A nanobody residue by residue against the distal tail protein Dit from Ruminococcus

The surface covered by the binder is a patch where strands and loops of the target meet. It is a mixed surface, with small and nonpolar side chains beside polar ones, and its only charged residue is an aspartate. The target is the distal tail protein Dit from Ruminococcus, a structural part of a phage tail, and the chain used here may be only one domain of it. The binder is a nanobody, a small single-domain antibody. Every structure and every binding outcome below was computed from modelled complexes of target and binder, and none was measured.

Target sequence: MAAYFIFKEKSSAEHGMKILSMDLPSRQADPYDALHVPGRPEPMMHPQTGRSFLPITIKMEIGRDADFRSILAWLNGSGDLITSDEPDKRYTAYACDTVSISRLNGVYRSITVRFQCSPFAYAVANDPIELTSSPAQIQTIGTMYSEPLIELTGTGDVTLTVNGVTLEISGMSGTVYIDVHTCQVYKVEYGSKVSILSSTTGLIEKMVLVPSSDAVNVISWTGDVSSVKITKNERWQ

Starting nanobody sequence: DVQLVESGGGLVQPGGSLRLSCAASESTLGLYTIAWYRQGPGEQRELVAVIFTDGTAQYADSVKGRFTISRDNAKNMVYLLMSNLRPEDTAVYYCNRPGYGPWGQGTQVTVSS

Predicted structure:
Amino acid sequence: MAAYFIFKEKSSAEHGMKILSMDLPSRQADPYDALHVPGRPEPMMHPQTGRSFLPITIKMEIGRDADFRSILAWLNGSGDLITSDEPDKRYTAYACDTVSISRLNGVYRSITVRFQCSPFAYAVANDPIELTSSPAQIQTIGTMYSEPLIELTGTGDVTLTVNGVTLEISGMSGTVYIDVHTCQVYKVEYGSKVSILSSTTGLIEKMVLVPSSDAVNVISWTGDVSSVKITKNERWQ
Amino acid sequence: DVQLVESGGGLVQPGGSLRLSCAASESTLGLYTIAWYRQGPGEQRELVAVIFTDGTAQYADSVKGRFTISRDNAKNMVYLLMSNLRPEDTAVYYCNRPGYGPWGQGTQVTVSS
């Protein structure tokens, strides 16, 4: 099976490249792994200085007729990176280092690109899931907890509980969004986000999903709720 | 780590009743939301009922009206009272905190005539 990568939604195969090597990040124990407590989000006590990115280096062979300038323009900037060995996962990647080129007989032969990638790989399949009754069970995959985006539609005073962590929302009218990653609760009015965090009570940062190999997640709600949709944001360390 | 131990399973005829117990050795269950799950042969674990720290409860549709989850914080226990049992309720039953990784051994419930 021929290796490939996808960057900024374009495949290396579309550029007529042969992949020579992909030096993918190896999963190493983080110095904070000993602080991980099952079923709870890991606190950020002492983040490593200067180590927020994972490097991926890709060496490729280019054909005699390849459009070299288009390839260089493509291997620049930021975008999603998917490697063929894990096509179900993506990184946010920046092509940040010098693209090195070797030549033989006046013909370009190879390109090396270095990507600096997000510290987590995220699931490519990440569409919202509708939950039809309370309580609901949701399964997640990954190697660590994920921070969902939750769409909640309802009226009046509502509660939402994720794995025993309850968010109380007063005076709902319509659809609100709970973004666990940013710890924001908002509604969209006239195309703009309007925070309603002041109408809420709860520890939003703790409303996380845990992979099914470790746990079964329970989502529940009370009040006049007509719709609950959840985007899992599953990830691997 | 919270360690939970399930007990109270057994063999019962259809229409019968059982009460399952969930105990903790090293933690105060009253501080946590606790759920009962079940796993039939070749199936994934399925949520059955959940009880919150304030004592309110919710149930999966398949067991509403037949099962009751309760807690007794003075005894540090959570219970699942199962009534009007059906053959499809046959499973290993587990209690755990929602989203918590370690599982106990569970307790077998078999509903058979």
């Amino acid at each position: 099976m021929a290796a490939y990568f996808i960057f900024k939604e374009k495949s290396s195969a579309e550029h007529g490249m042969k992949i020579l090597s992909m030096d993918l990040p190896s999963r190493q124990a983080d110095p904070y792994d000993a602080l991980h407590v099952p079923g709870r989000p890991e606190p950020m006590m002492h983040p490593q200085t200067g180590r927020s990115f994972l490097p991926i280096t890709i060496k490729m062979e280019i054909g005699r007729d390849a459009d070299f300038r288009s390839i260089l323009a493509w291997l620049n900037g930021s975008g999603d990176l998917i490697t063929s060995d894990e096509p179900d996962k993506r990184y946010t990647a920046y092509a940040c280092d010098t693209v090195s080129i070797s030549r033989l007989n006046g013909v370009y032969r190879s390109i090396t690109v270095r990507f600096q990638c997000s510290p987590f790989a995220y699931a490519v399949a990440n569409d919202p899931i509708e939950l039809t009754s309370s309580p609901a069970q949701i399964q997640t995959i990954g190697t660590m907890y994920s921070e969902p985006l939750i769409e909640l539609t309802g009226t009046g005073d509502v509660t939402l509980t994720v794995n025993g962590v309850t968010l109380e929302i007063s005076g709902m009218s319509g659809t609100v969004y709970i973004d666990v990653h940013t710890c924001q609760v908002y509604k969209v009015e006239y195309g703009s986000k309007v925070s309603i965090l002041s109408s809420t009570t709860g520890l939003i940062e703790k409303m996380v999903l845990v992979p099914s190999s470790d746990a079964v997640n329970v989502i529940s709600w009370t009040g006049d709720v007509s719709s609950v949709k959840i985007t899992k944001n599953e990830r691997w360390q | 780590d919270v360690q939970l131990v399930e007990s109270g399973g057994g063999l019962v005829q259809p229409g019968g009743s059982l009460r399952l117990s969930c105990a903790a050795s090293e933690s105060t269950l009253g501080l946590y939301t606790i759920a009962w799950y079940r796993q039939g042969p070749g199936e994934q674990r399925e949520l059955v009922a959940v009880i919150f720290t304030d004592g309110t409860a919710q149930y999966a549709d398949s067991v509403k009206g037949r099962f009751t989850i309760s807690r007794d914080n003075a005894k540090n226990m959570v219970y699942l009272l199962m009534s009007n049992l059906r053959p499809e309720d046959t499973a290993v039953y587990y209690c755990n905190r929602p989203g918590y990784g370690p599982w106990g051994q569970g307790t077998q419930v078999t509903v058979s005539s």

Both chains are numbered sequentially from their first residue. In the starting model, much of the binder's hold came from its framework. Y37 lay against V216 and V218 of the target, W103 lay against V216, and R45 used its backbone to hydrogen-bond with Q137. L47 sat among P135, Q137 and V218 and also made a backbone hydrogen bond to Q137. The loops added the rest: T33 in CDR1, V50, F52 and Q58 in CDR2, and P98 and G99 in CDR3. Each mutant below was made from the best design so far, which at first was this starting nanobody.

The first mutant carried G99R. G99 sits in CDR3, where its backbone hydrogen-bonded with N163 and with the backbone of V216 on the target. With this replacement, the binder was predicted to bind the target far less avidly, so the starting design was kept. The model did not settle on a trustworthy arrangement, so no new contacts can be described for R99. A likely reason is size: glycine has no side chain, and arginine put a long one into a spot where the backbone lay close to the target.

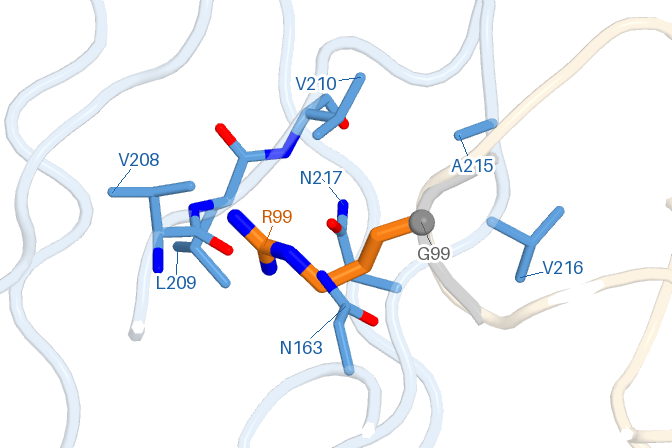
Close-up of G99R laid onto the earlier design's pose, with the old side chain in gray, the new one in orange and target residues including N163, V210 and V216 in blue. The close-ups each come from a single predicted structure, whose polar contacts are dashed; the discussion ignores those that don't recur across predictions.

The next mutant carried P98I, one position earlier in CDR3. P98 rested against the target's N163 and V218. It was P98I whose consequences were computed here, and binding was expected to worsen greatly. The starting design stayed the best so far. The placement of I98 was too uncertain to read contacts from. Isoleucine is also nonpolar, so what was missed may have been proline's rigid ring.

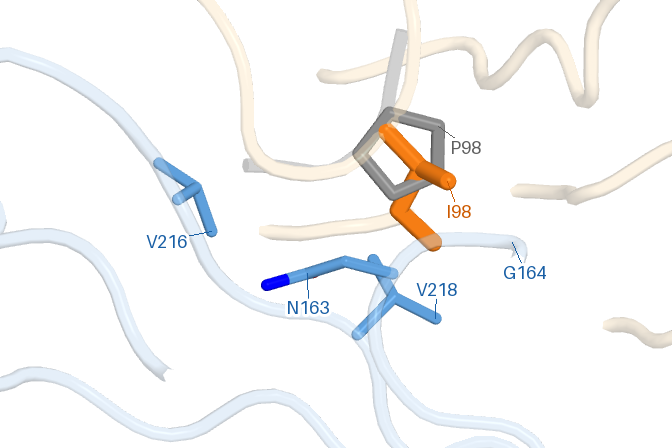
Close-up of P98I laid onto the earlier design's pose, with target residues N163, G164, V216 and V218.

G99S returned to the glycine that hydrogen-bonded through its backbone with N163 and V216 of the target. The G99S variant of the binder was predicted to lose a great deal of affinity, and it was set aside. Its modelled pose was not reliable enough to say what S99 touched. Serine is one of the smallest side chains, so this position may have had little tolerance for any side chain at all.

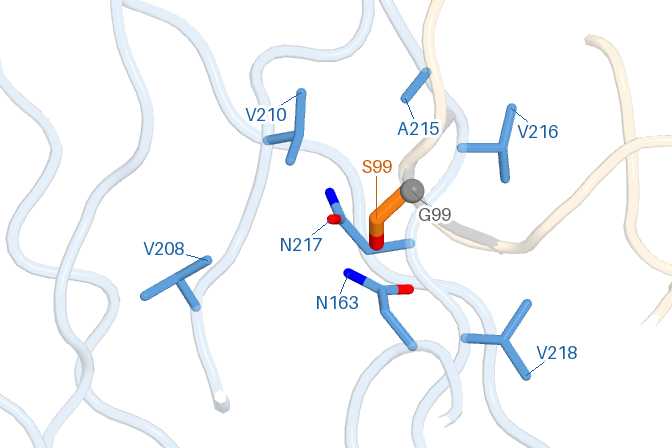
Close-up of G99S laid onto the earlier design's pose, with target residues including N163, V210, V216 and V218.

Q58E changed CDR2. The side chain of Q58 hydrogen-bonded with S134 and with the backbone of W221, and it also lay against S134 and P135 of the target. With Q58E, the binder was modelled as binding far less avidly, and the starting design was carried on. No dependable contacts emerged for E58. The two side chains are nearly the same size, so the likely culprit was the negative charge that replaced a neutral amide.

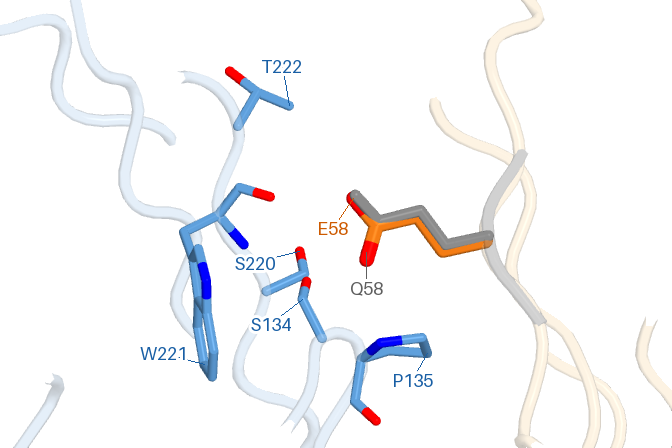
Close-up of Q58E laid onto the earlier design's pose, with target residues S134, P135, S220, W221 and T222.

T33A altered CDR1, where T33 sat against the target's G164. It was T33A whose effect was predicted next, and binding worsened by a wide margin. The best design so far did not change. The model gave no firm position for the binder, so the contacts of A33 remain unknown. Alanine is smaller than threonine and lacks its polar hydroxyl, and either loss could have mattered.

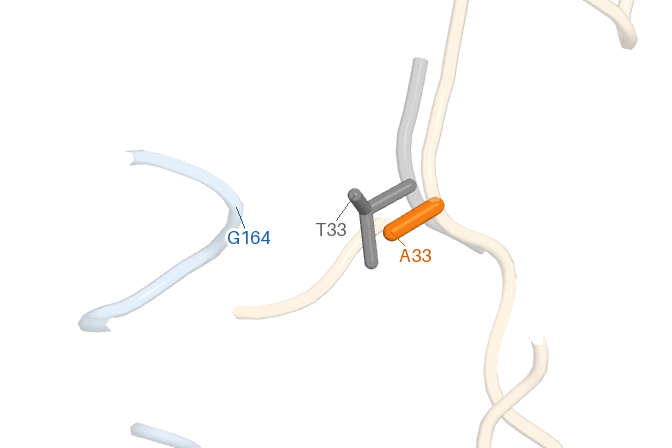
Close-up of T33A, with target residue G164.

Y100F moved to the tip of CDR3. Y100 made only slight contact with D214 and A215 of the target. The Y100F variant was predicted to lose affinity heavily, so Y100 was retained. Where F100 would sit could not be told with any confidence. Phenylalanine keeps the aromatic ring and drops only the hydroxyl, which suggests that the hydroxyl was useful, although the slight contacts of Y100 do not show how.

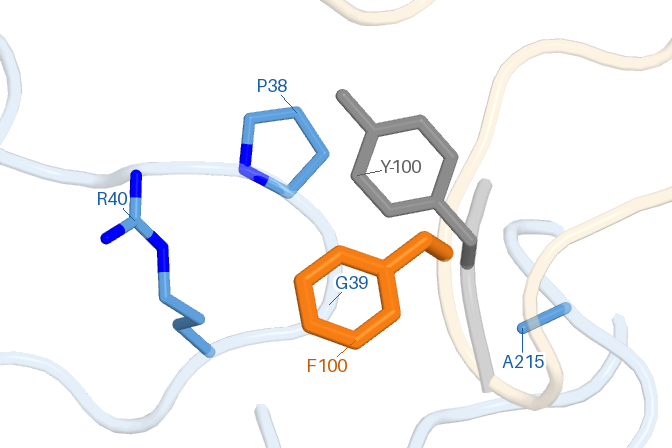
Close-up of Y100F laid onto the earlier design's pose, with target residues P38, G39, R40 and A215.

Y100T replaced the same tyrosine, with its light touch on D214 and A215. With Y100T, the binder was expected to bind the target less avidly, by a clear margin but a smaller one than for Y100F. The starting design remained in place. The model again left the contacts of the new residue unresolved. Threonine has a hydroxyl but no ring, so a hydroxyl alone was apparently not enough.

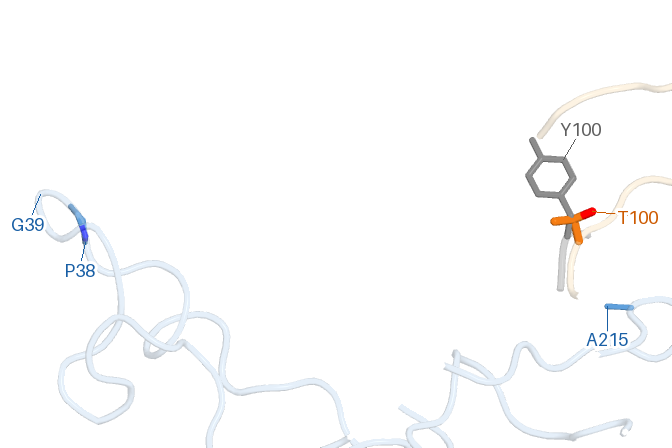
Close-up of Y100T, with target residues P38, G39 and A215.

Y100N put a smaller, polar amide where the tyrosine had brushed D214 and A215. It was Y100N whose consequences were modelled here, and binding was predicted to worsen severely. The mutant was dropped. Its pose was too doubtful to list contacts for N100. Asparagine is polar but has no aromatic ring, so polarity did not seem to make up for the lost ring.

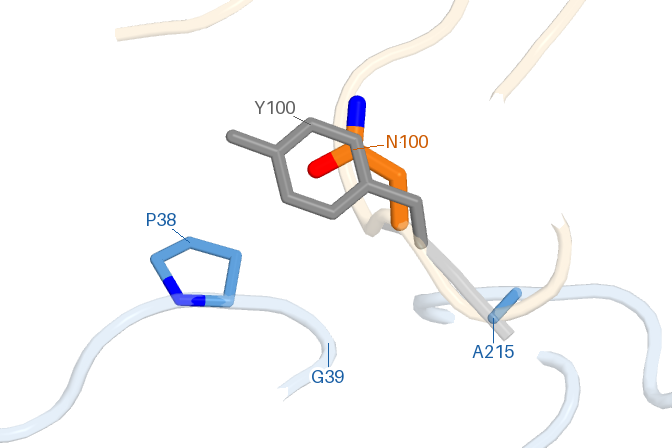
Close-up of Y100N laid onto the earlier design's pose, with target residues P38, G39 and A215.

Y100V placed a compact nonpolar side chain at the position that had lightly met D214 and A215. The Y100V variant was predicted to lose much of its affinity, and the starting design was kept. Nothing certain can be said about what V100 touched. Valine has neither the ring nor the hydroxyl of tyrosine, so the result fits the idea that both were of use.

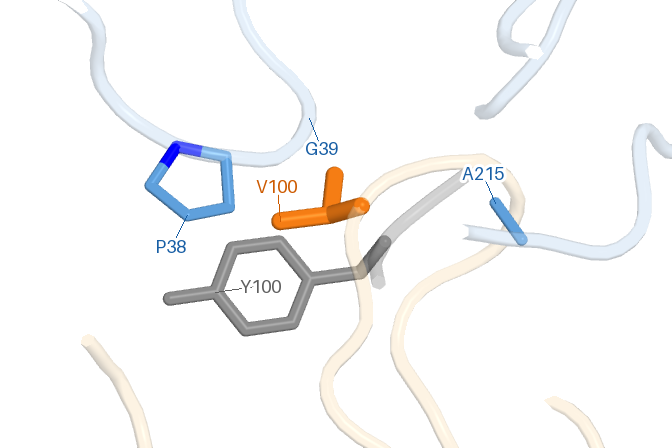
Close-up of Y100V laid onto the earlier design's pose, with target residues P38, G39 and A215.

G99E brought an acidic side chain to the glycine whose backbone bonded with N163 and V216. With G99E, the binder was predicted to bind far less avidly, and the mutant was not carried forward. The computed complex offered no reliable view of E99. Arginine and glutamate carry opposite charges and both were predicted to do badly here, which points to bulk more than charge.

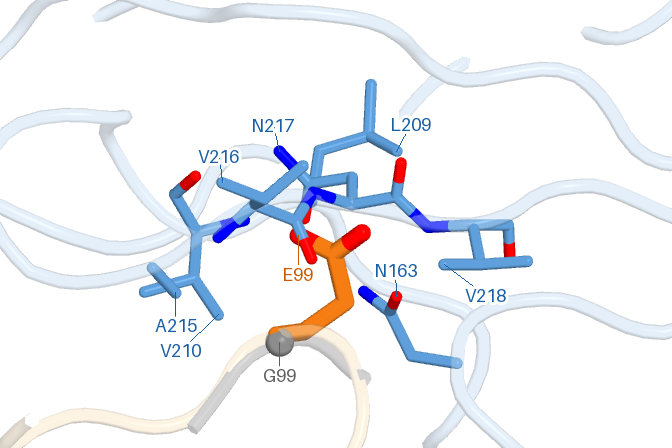
Close-up of G99E laid onto the earlier design's pose, with target residues including N163, V210, A215 and V216.

G99W set the largest side chain of all at that glycine, which still held N163 and V216 through its backbone. It was G99W whose effect was computed, and binding worsened greatly in the prediction. The best design so far stood. The contacts of W99 could not be assigned. Its size is again the simplest explanation.

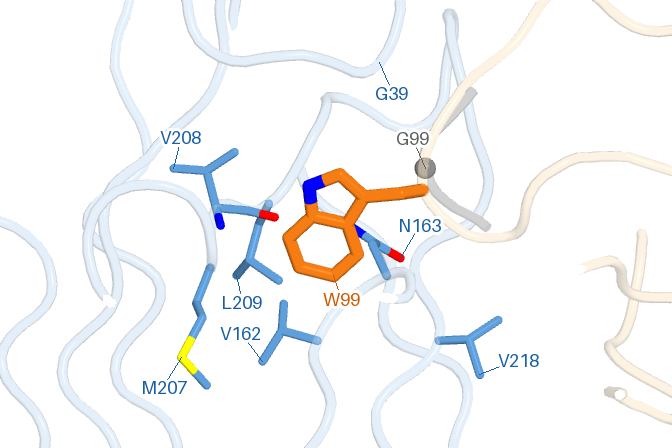
Close-up of G99W laid onto the earlier design's pose, with target residues including N163, V208, L209 and V218.

P98V returned to the proline that rested against N163 and V218. The P98V variant was predicted to lose affinity by a large amount, and P98 was kept. No trustworthy pose was available for V98. Valine, like isoleucine, is nonpolar but has no ring joined to its backbone, so the same inference about proline's rigidity holds.

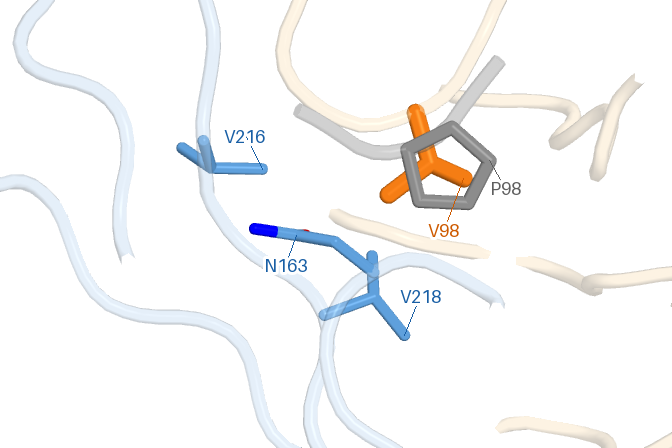
Close-up of P98V, with target residues N163, V216 and V218.

F52N changed CDR2, where the ring of F52 lay against T161 and S220 of the target. With F52N, the binder was predicted to bind the target far more avidly, and this mutant became the best design so far. N52 made only a faint contact with T161, and the contact with S220 was gone. The gain therefore cannot be read from added contacts. One possible reason is that T161 and S220 are both polar, so a small polar side chain may have suited them better than a large nonpolar ring.

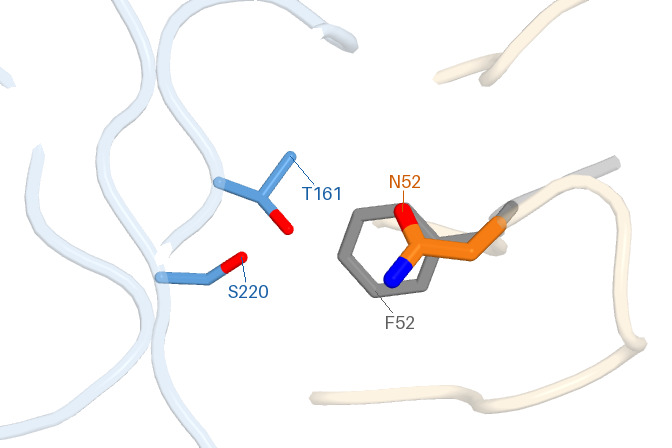
Close-up of F52N, with target residues T161 and S220.

G99S was then made again, this time in the design that carried N52. In that model, the listed contact of G99 was the hydrogen bond between its backbone and that of V216; the one to N163 was not seen. It was G99S whose consequences were predicted once more, and binding worsened greatly. The design with F52N alone was kept. This time the contacts could be read. S99 held the backbone bond to V216 and lay against N163 and V210, but W103 of the binder no longer rested against V216. Even a small side chain may have taken up room that the neighboring tryptophan needed.

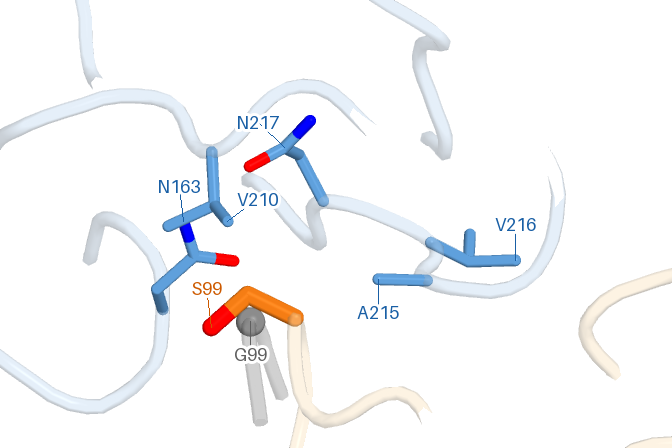
Close-up of G99S in the design carrying N52, with target residues N163, V210, A215, V216 and N217.

T33D placed an acidic residue in CDR1, where T33 lay against the target's G164. The T33D variant was predicted to gain affinity, by a clear but not a large margin, and it became the best design so far. D33 lay against G164 just as T33 had, so the listed contacts do not explain the gain. Aspartate is polar, as threonine is and alanine is not, which may be part of the reason.

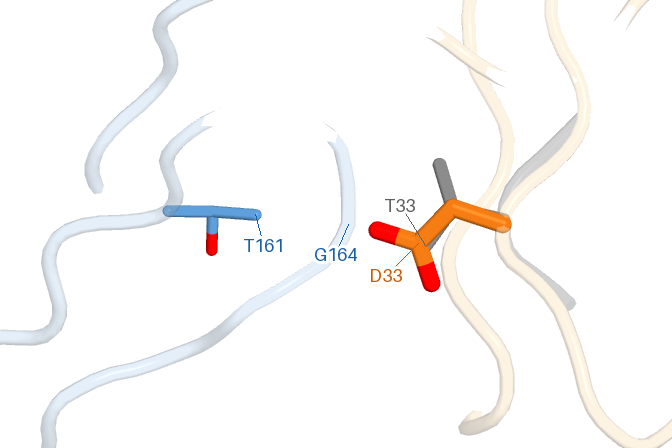
Close-up of T33D, with target residues T161 and G164.

Y100R was made in the design that now carried N52 and D33. In that model, Y100 touched only A215, and only lightly. With Y100R, the binder was predicted to bind less avidly, by a clear margin, so the tyrosine stayed. R100 made slight contact with both D214 and A215. An arginine near an aspartate might be expected to help through opposite charge, but any such benefit apparently did not repay the loss of tyrosine's ring and hydroxyl.

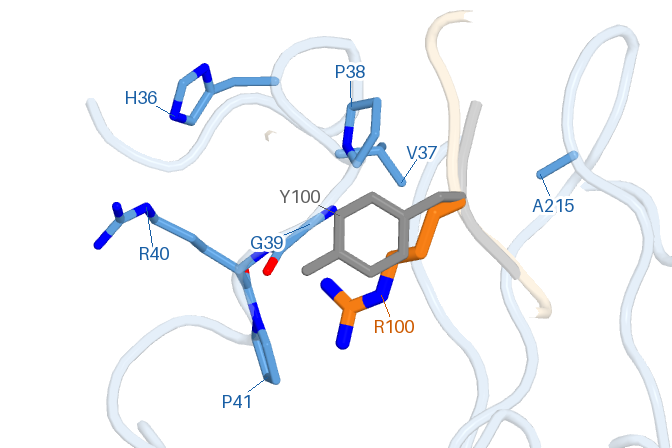
Close-up of Y100R, with target residues including P38, G39, R40 and A215.

The overall best was the mutant carrying F52N and T33D together, predicted to bind far better than the starting nanobody.

Final nanobody sequence: DVQLVESGGGLVQPGGSLRLSCAASESTLGLYDIAWYRQGPGEQRELVAVINTDGTAQYADSVKGRFTISRDNAKNMVYLLMSNLRPEDTAVYYCNRPGYGPWGQGTQVTVSS

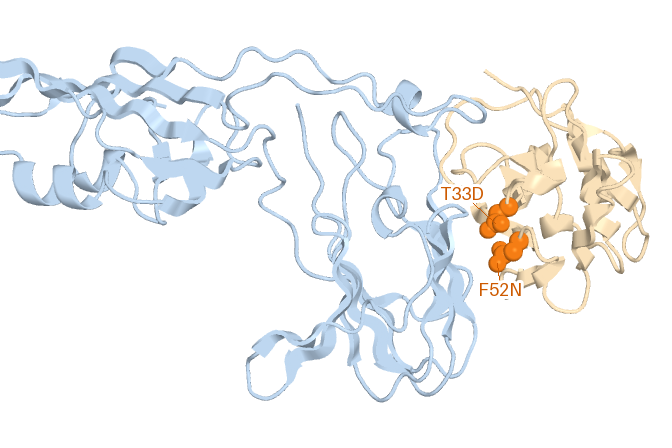
The whole final complex, with the target in pale blue, the binder in pale orange and the side chains that differ from the start as orange spheres.

The predictions favor a binder that keeps its framework hold on this target. In the final model, Y37 and L47 supplied nonpolar surface against V216, V218 and P135, and the backbones of R45 and L47 bonded with Q137. W103 lay against D214 and V216, and its side chain hydrogen-bonded with the backbone of D214. None of these framework positions was varied, so their importance is inferred from contacts alone. The same is true of V50, which lay against P135.

In CDR3, the predictions favor glycine at position 99, since every side chain tried there, from serine to tryptophan, was expected to weaken binding. They favor proline at 98 over isoleucine or valine, and tyrosine at 100 over every replacement tried, even though its visible contacts were slight. In CDR2, position 58 appears to want a neutral side chain that can hydrogen-bond with S134 and the backbone of W221, and a negative charge there is best avoided. Position 52 seems better served by a small polar residue than by a large aromatic one, though only asparagine was tried. In CDR1, aspartate at 33 was favored over threonine once N52 was in place, while alanine was disfavored in the starting design. Because those two replacements were tested in different backgrounds, that comparison deserves some caution.